# Mutating a minibinder against a Spirulina CheW-like protein

The target is a CheW-like domain-containing protein from Spirulina.

Target sequence: MDRDRSSTLQAHQIVCLADPQARLYAEVIQVMPQRQTCWVRPTLLVVADQVYNLDHCPDIIWPIAGFRPALDTEVIPLLGNTAASPLGCQYLRQFLHRLT

Starting binder sequence: SLSPEEKRLAKRLEELIKYLMENMGVFVEGELSLEELIKFAFANLARMSEEQLMQIFRDKPEHAELIMELAKDDGEFSEKVRRAAEEVAREQ

In silico complex, binder last:
């Protein structure tokens, strides 16, 4: 059972968008329910064993259906293990293009 | 429905956001209302460095007036925009 189907996404919530190769964590800035999209601010991208800090990356607007709420137990361990890489935003763009 | 002026503004914002998507890593899936276009463009541009704003002004000087208008009520962002535009003009 998908736990996030019974709840509405809200501003300030951390959400996750994933495929088999990567997981994006982002903060919800605004939900646009008429368009079924969500404005989010990227936070972390997990690719294989690496965690990239996305604090410098531009915001994105993405369909709500792709997101689930992130669990505290999955996010907290990642915060202390980010890779110092300038390529995080490039990897984010590649990830999003794979999903479109 | 939008007035003619509002439709023109929305079109200009859409062109600017398209440029940001193609060149600055901004990603938008779907359509935005005029209010959403304004807020989204402002939020992304305000977080850009002076160097990124300079790149916009070099590549697409037709966006300069719109960006200055978006920044007009935020003193820090407005000053950064002005410095970027002046530096690009000096490079001419």
């Amino acid at each position: 059972m998908d736990r996030d189907r019974s709840s509405t996404l809200q501003a300030h919530q951390i959400v996750c968008l994933a495929d088999p190769q990567a997981r994006l964590y982002a903060e919800v800035i605004q939900v646009m329910p008429q368009r079924q999209t969500c404005w989010v601010r990227p936070t972390l991208l997990v690719v294989a064993d690496q965690v990239y800090n996305l604090d410098h990356c531009p915001d994105i607007i993405w369909p709500i259906a792709g997101f689930r709420p992130a669990l505290d137990t999955e996010v907290i361990p990642l915060l202390g293990n980010t890779a110092a890489s300038p390529l995080g935003c490039q990897y984010l763009r590649q990830f999003l293009h794979r999903l479109t | 429905s939008l007035s003619p002026e509002e439709k023109r503004l929305a079109k200009r914002l859409e062109e600017l956001i398209k440029y940001l998507m193609e060149n600055m890593g901004v990603f938008v899936e779907g359509e935005l209302s005029l209010e959403e276009l304004i807020k989204f463009a402002f939020a992304n541009l305000a977080r850009m460095s002076e160097e990124q704003l300079m790149q916009i002004f070099r590549d697409k000087p037709e966006h300069a007036e719109l960006i200055m208008e978006l920044a007009k009520d935020d003193g820090e962002f407005s000053e950064k925009v002005r410095r970027a535009a002046e530096e690009v003009a000096r490079e001419q």

All structures and outcomes here come from computation, and no affinity has been measured.

## Trial 1

The starting binder is the first template, meaning the best design so far. What does L32Y/E36N do to it?

Predicted binding is reduced. Binder L32 rests against target I61, whereas tyrosine only grazes I61 and R35. Binder N36 still meets target M32 but, being neutral, loses the glutamate's salt bridge to R35. Poorer hydrophobic packing may contribute, though neither mutation is tested alone. The template stays.

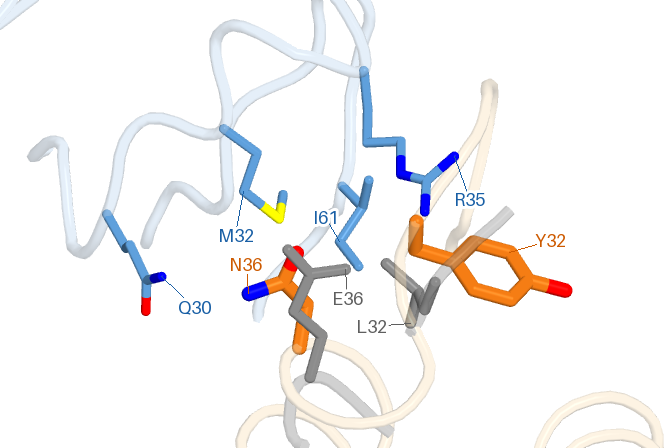
L32Y/E36N near target Q30, M32, R35 and I61, with old side chains in gray, new ones in orange and target residues in blue. These views use one predicted model apiece and draw its polar contacts as dashes; the text goes by what most predictions agree on, which may be fewer bonds.

## Trial 2

What happens with E29Q alone?

Computed binding goes up, and this variant becomes the template. In the binder's strand, both glutamate and glutamine make a backbone hydrogen bond with target I61 and lie against W62 and P63. The unchanged contacts do not explain the gain, but a neutral amide may be easier than a carboxylate to place beside these nonpolar rings.

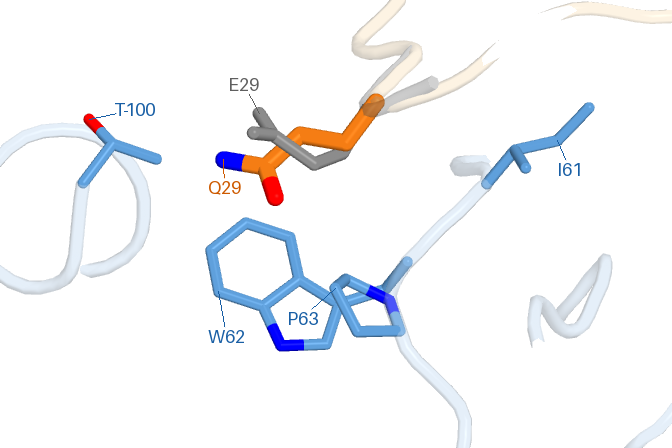
E29Q beside target I61, W62, P63 and T100.

## Trial 3

How does F27Y/L32I/A43K/R47T compare with the new template?

It is far inferior by the score and is dropped. Binder R47 forms a salt bridge with target D59 and hydrogen bonds to the D55 and C57 backbone, all of which the short threonine loses. Binder K43 brings a positive charge near target R41. Binder Y27 trades target W62 and T100 for R93 and a hydrogen bond to H97, while binder I32 adds contact with target M32. The lost arginine and the charge repulsion are plausible causes.

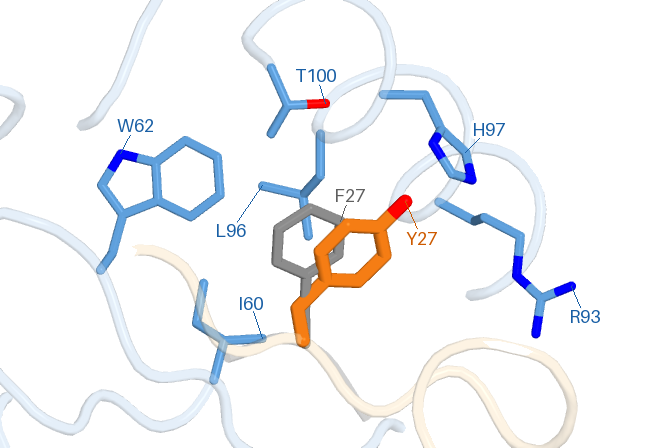
F27Y among target I60, W62, R93, L96, H97 and T100.

## Trial 4

What follows from V26I/E36R/F40M/N44D?

Computed binding goes down sharply, and the binder can no longer be placed reliably, so only the template offers clues. There, binder V26 touches target P58, and binder F40 covers target W39, D59 and I61. Binder E36 pairs with target R35, and binder N44 hydrogen bonds to the target's D59 backbone. R36 and D44 would each face a charge of their own sign, and methionine would remove a broad ring. The template is kept.

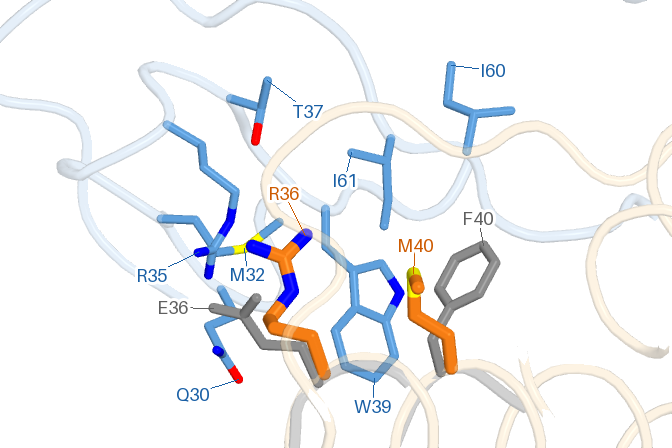
F40M/E36R laid onto the template's pose, with target Q30, M32, R35, T37, W39, I60 and I61.

## Trial 5

What is the effect of M24Y/R47W?

The pair is computed to be strongly unfavorable and is discarded. Binder position 24 stays peripheral, with tyrosine brushing target R93 as well as P58. Binder W47 still leans on target R41 but loses the D59 salt bridge and both backbone hydrogen bonds. Bulk apparently cannot replace arginine's polar interactions, although M24Y may share the blame.

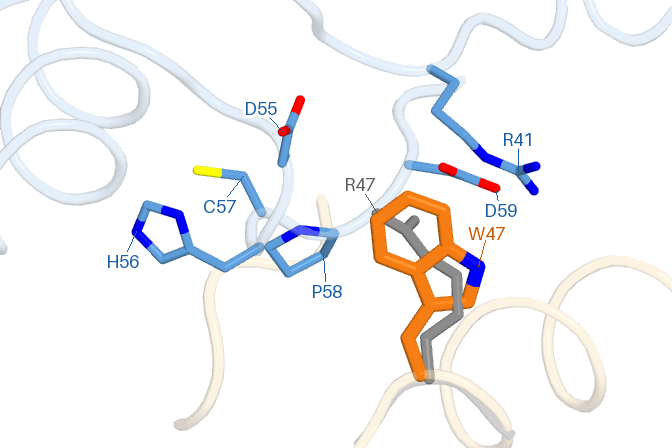
R47W near target R41, D55, H56, C57, P58 and D59.

## Trial 6

How does the single mutation L32D fare?

Predicted binding is greatly reduced, so leucine stays. In the binder's loop, aspartate gives up firm contact with target I61 and only skims it, along with M32, R35 and T37. It forms no salt bridge with R35 in return. This isolated change suggests that the site needs a hydrophobic side chain.

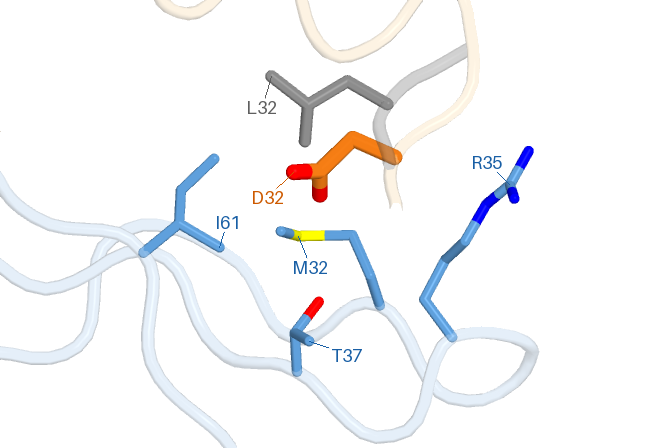
L32D near target M32, R35, T37 and I61.

## Trial 7

What does E36R/R47Y do?

It is predicted to destabilize the complex severely, leaving no trustworthy arrangement, and the template stands. Each mutation removes a salt bridge: binder E36 to target R35, and binder R47 to target D59. The new arginine could also repel R35. Their separate costs cannot be read from this pair.

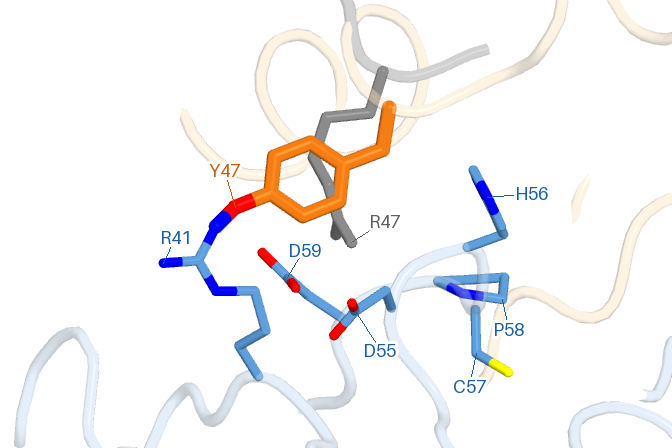
R47Y with target R41, D55, H56, C57, P58 and D59.

## Trial 8

How does F27R/Q29N/S33N/F40I compare?

It is far inferior by the score and is set aside, with no dependable model of the complex. In the template, binder F27 sits among target I60, W62, L96, H97 and T100, a largely nonpolar setting that may disfavor arginine. Binder N29 would have less reach toward target W62 and P63, and binder I40 lacks phenylalanine's flat face. Binder S33 has only marginal contact with target R35. No single cause can be picked out.

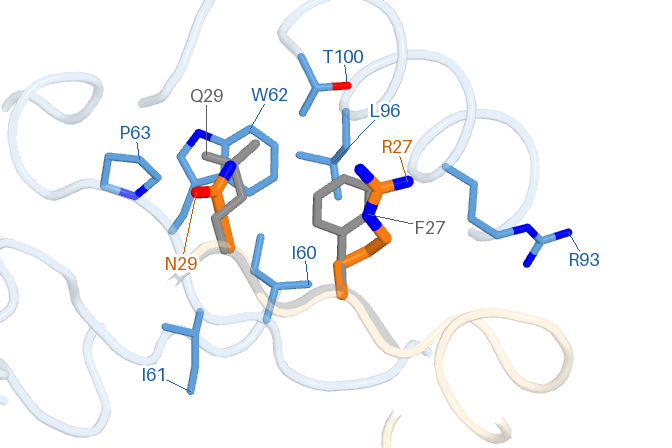
F27R/Q29N with target I60, I61, W62, P63, R93, L96 and T100.

## Trial 9

What results from F27A/E36D?

The pair is computed to be favorable and joins E29Q in the template. Binder A27 keeps contact with target I60 and the backbone hydrogen bond to I61, but gives up W62, L96, H97 and T100. Binder D36 leaves target M32 and R35 and hydrogen bonds to Q30. The new bond may help, or the ring may have fitted awkwardly, but the credit cannot be divided. Neither that ring nor the old salt bridge appears essential.

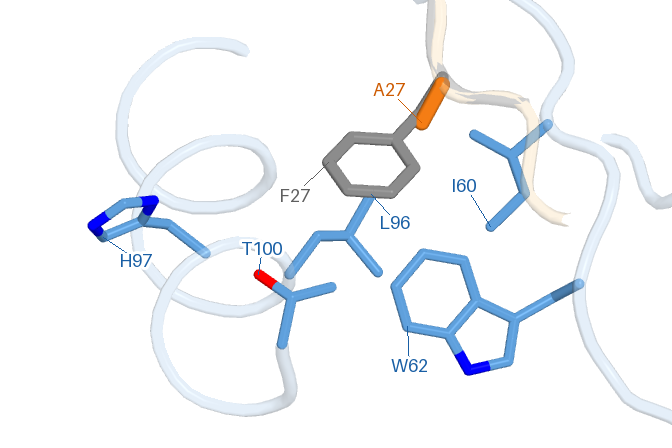
F27A facing target I60, W62, L96, H97 and T100.

## Trial 10

What happens with V26F/F40L?

Computed binding goes down steeply, the binder's position becomes uncertain, and the template is retained. Binder F40 now spans target W39, D59, I60 and I61, which leucine may be too small to cover. Phenylalanine in the binder's loop could also crowd target P58, where V26 sits. Staying hydrophobic is not enough for this pair.

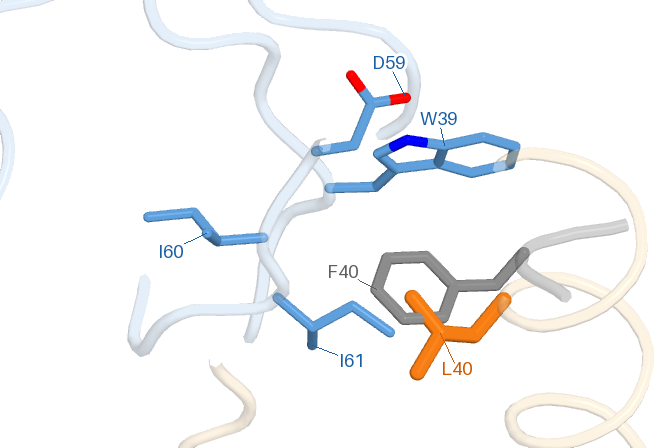
F40L with target W39, D59, I60 and I61.

## Trial 11

What does E5R/M21E/L32I/A43V do?

It is predicted to stabilize the complex, and all four mutations enter the template. Binder I32 touches target M32 as well as I61, and binder V43 offers target W39 more nonpolar surface than alanine does. Binder E21 just reaches target R93, while position 5 stays off the interface. The backbone of binder E31 also gains a hydrogen bond to target T37. Snugger packing is a reasonable inference, but no mutation is isolated, and L32I also appears in unfavorable trial 3.

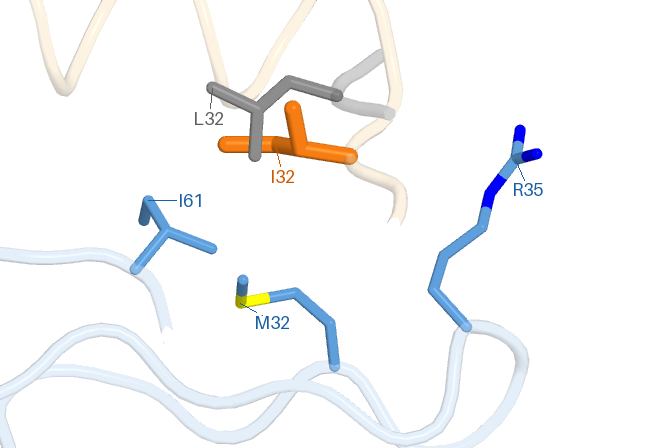
L32I beside target M32, R35 and I61.

## Trial 12

How does R47Q fare by itself?

Predicted binding is reduced, and arginine is kept. Binder Q47 only skirts target R41 and D59, losing the D59 salt bridge and the hydrogen bond to the D55 backbone. It also removes a positive charge from beside R41, but that relief seems to be worth less than the lost bonds.

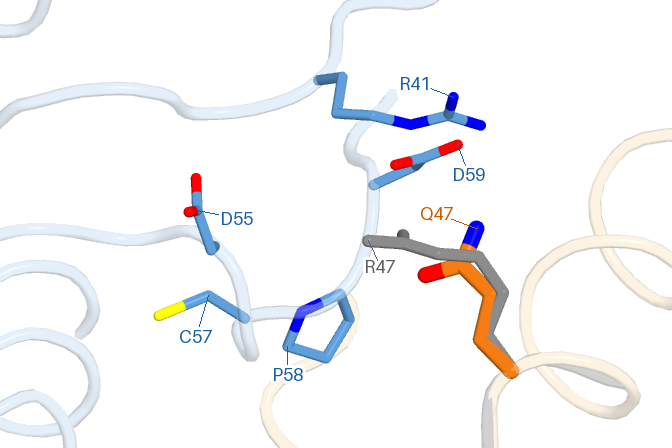
R47Q near target R41, D55, C57, P58 and D59.

## Trial 13

What is the outcome of V28K/F40H?

It is computed to be highly unfavorable, yields no credible binding arrangement and is dropped. Binder V28 and F40 both press against target I61 in the template. Lysine would bring a charge to that hydrophobic patch, and histidine a smaller, more polar ring. Either could disrupt the packing.

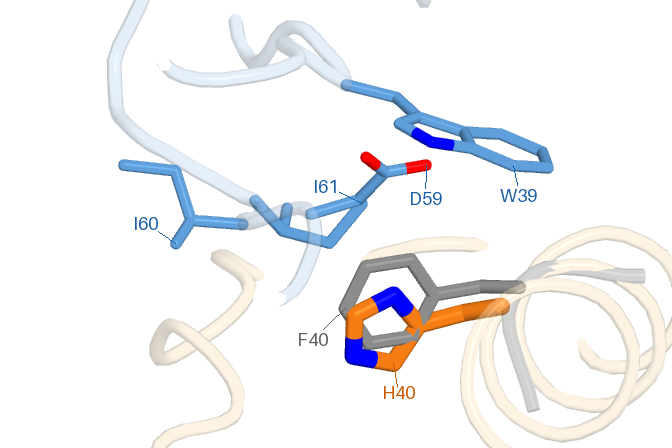
F40H laid onto the template's pose, with target W39, D59, I60 and I61.

## Trial 14

What does Q29K change?

Predicted binding is essentially unchanged, so glutamine remains. Binder K29 preserves the backbone bond with target I61 and the contacts with W62 and P63. It adds a hydrogen bond to the target's L99 backbone, with no evident benefit. Together with trial 2, this suggests that avoiding a negative charge here matters more than adding a positive one.

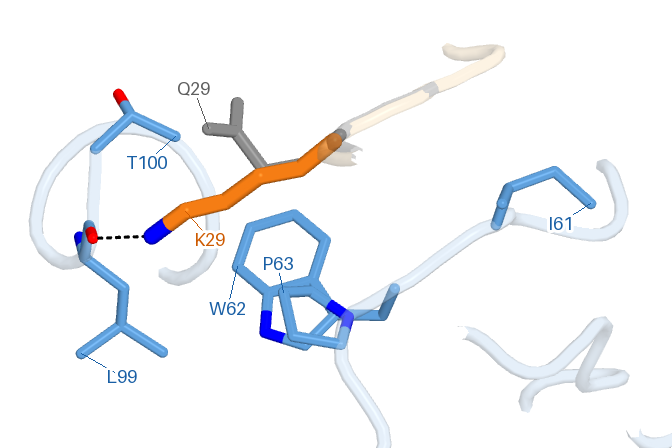
Q29K beside target I61, W62, P63, L99 and T100.

## Trial 15

How does V26I/D36N/F40N/R47D compare with the template?

It is far inferior by the score, cannot be positioned with confidence and is not carried forward. Binder N40 would put a small polar group against target W39 and I61, while binder D47 would confront target D59 with another negative charge. These seem more disruptive than the mild changes at binder V26, beside target P58, and binder D36, beside target Q30, though none is isolated.

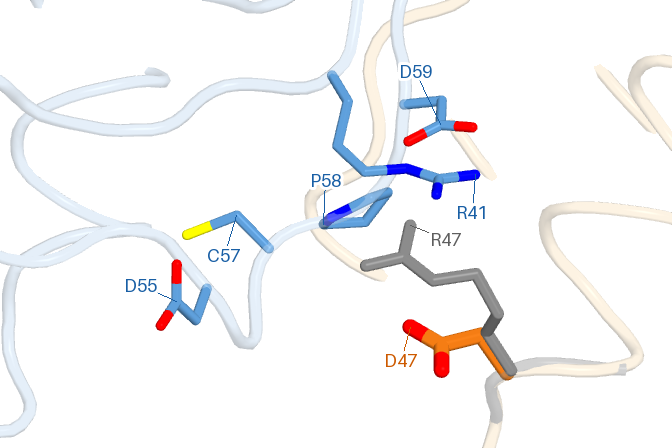
R47D laid onto the template's pose, with target R41, D55, C57, P58 and D59.

## Trial 16

What comes of G25D/I32F?

Predicted binding is greatly reduced, and the template holds. Binder D25 gains a salt bridge to target R93 and contacts with P58 and C89. However, binder F32 loses target M32 and I61 and merely brushes R35, while binder E31 loses its salt bridge to R35. The ring probably fits poorly, as tyrosine seems to in trial 1, though replacing glycine could also strain the binder's loop.

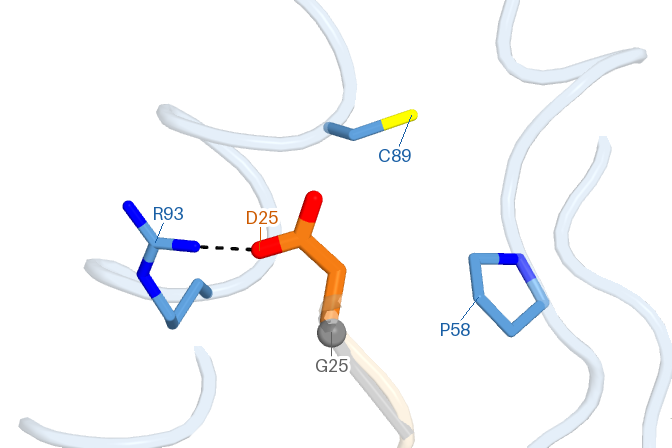
G25D near target P58, C89 and R93.

## What the predictions favor

The best design is the template from trial 11, carrying E5R/M21E/F27A/E29Q/L32I/E36D/A43V. It is far superior to the start by the score, and its interface is modelled with confidence.

Final binder sequence: SLSPREKRLAKRLEELIKYLEENMGVAVQGEISLEDLIKFAFVNLARMSEEQLMQIFRDKPEHAELIMELAKDDGEFSEKVRRAAEEVAREQ

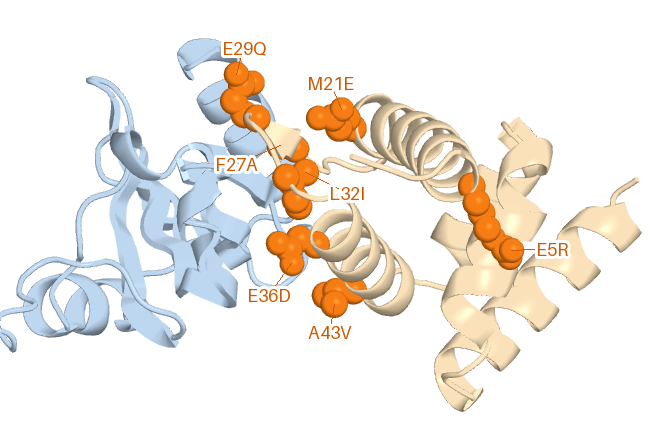
The final complex, with the target in pale blue, the binder in pale orange and side chains that differ from the start as orange spheres.

The predictions favor a binder strand whose positions 27 and 29 make backbone hydrogen bonds with target I61. Alanine suffices at 27, and glutamine or lysine suits 29 better than glutamate. Around that strand, binder V28, I32 and F40 cover target I61, while binder K39, F40 and V43 lie against target W39. Position 32 favors a branched aliphatic side chain. Every variant lacking F40 loses its reliable placement, although each carries other mutations too.

Polar contacts flank this hydrophobic center. Binder R47 pairs with target D59 and bonds to the D55 backbone, and every variant replacing it has lower predicted binding. Binder N44 bonds to the target's D59 backbone, binder D36 to target Q30, and binder E31 to target R35 and T37.

The predictions argue against aspartate at binder position 32 and against giving up R47. More tentatively, they disfavor aromatic rings at 32, replacing F40, and new charges that would face a like charge on target R35, R41 or D59.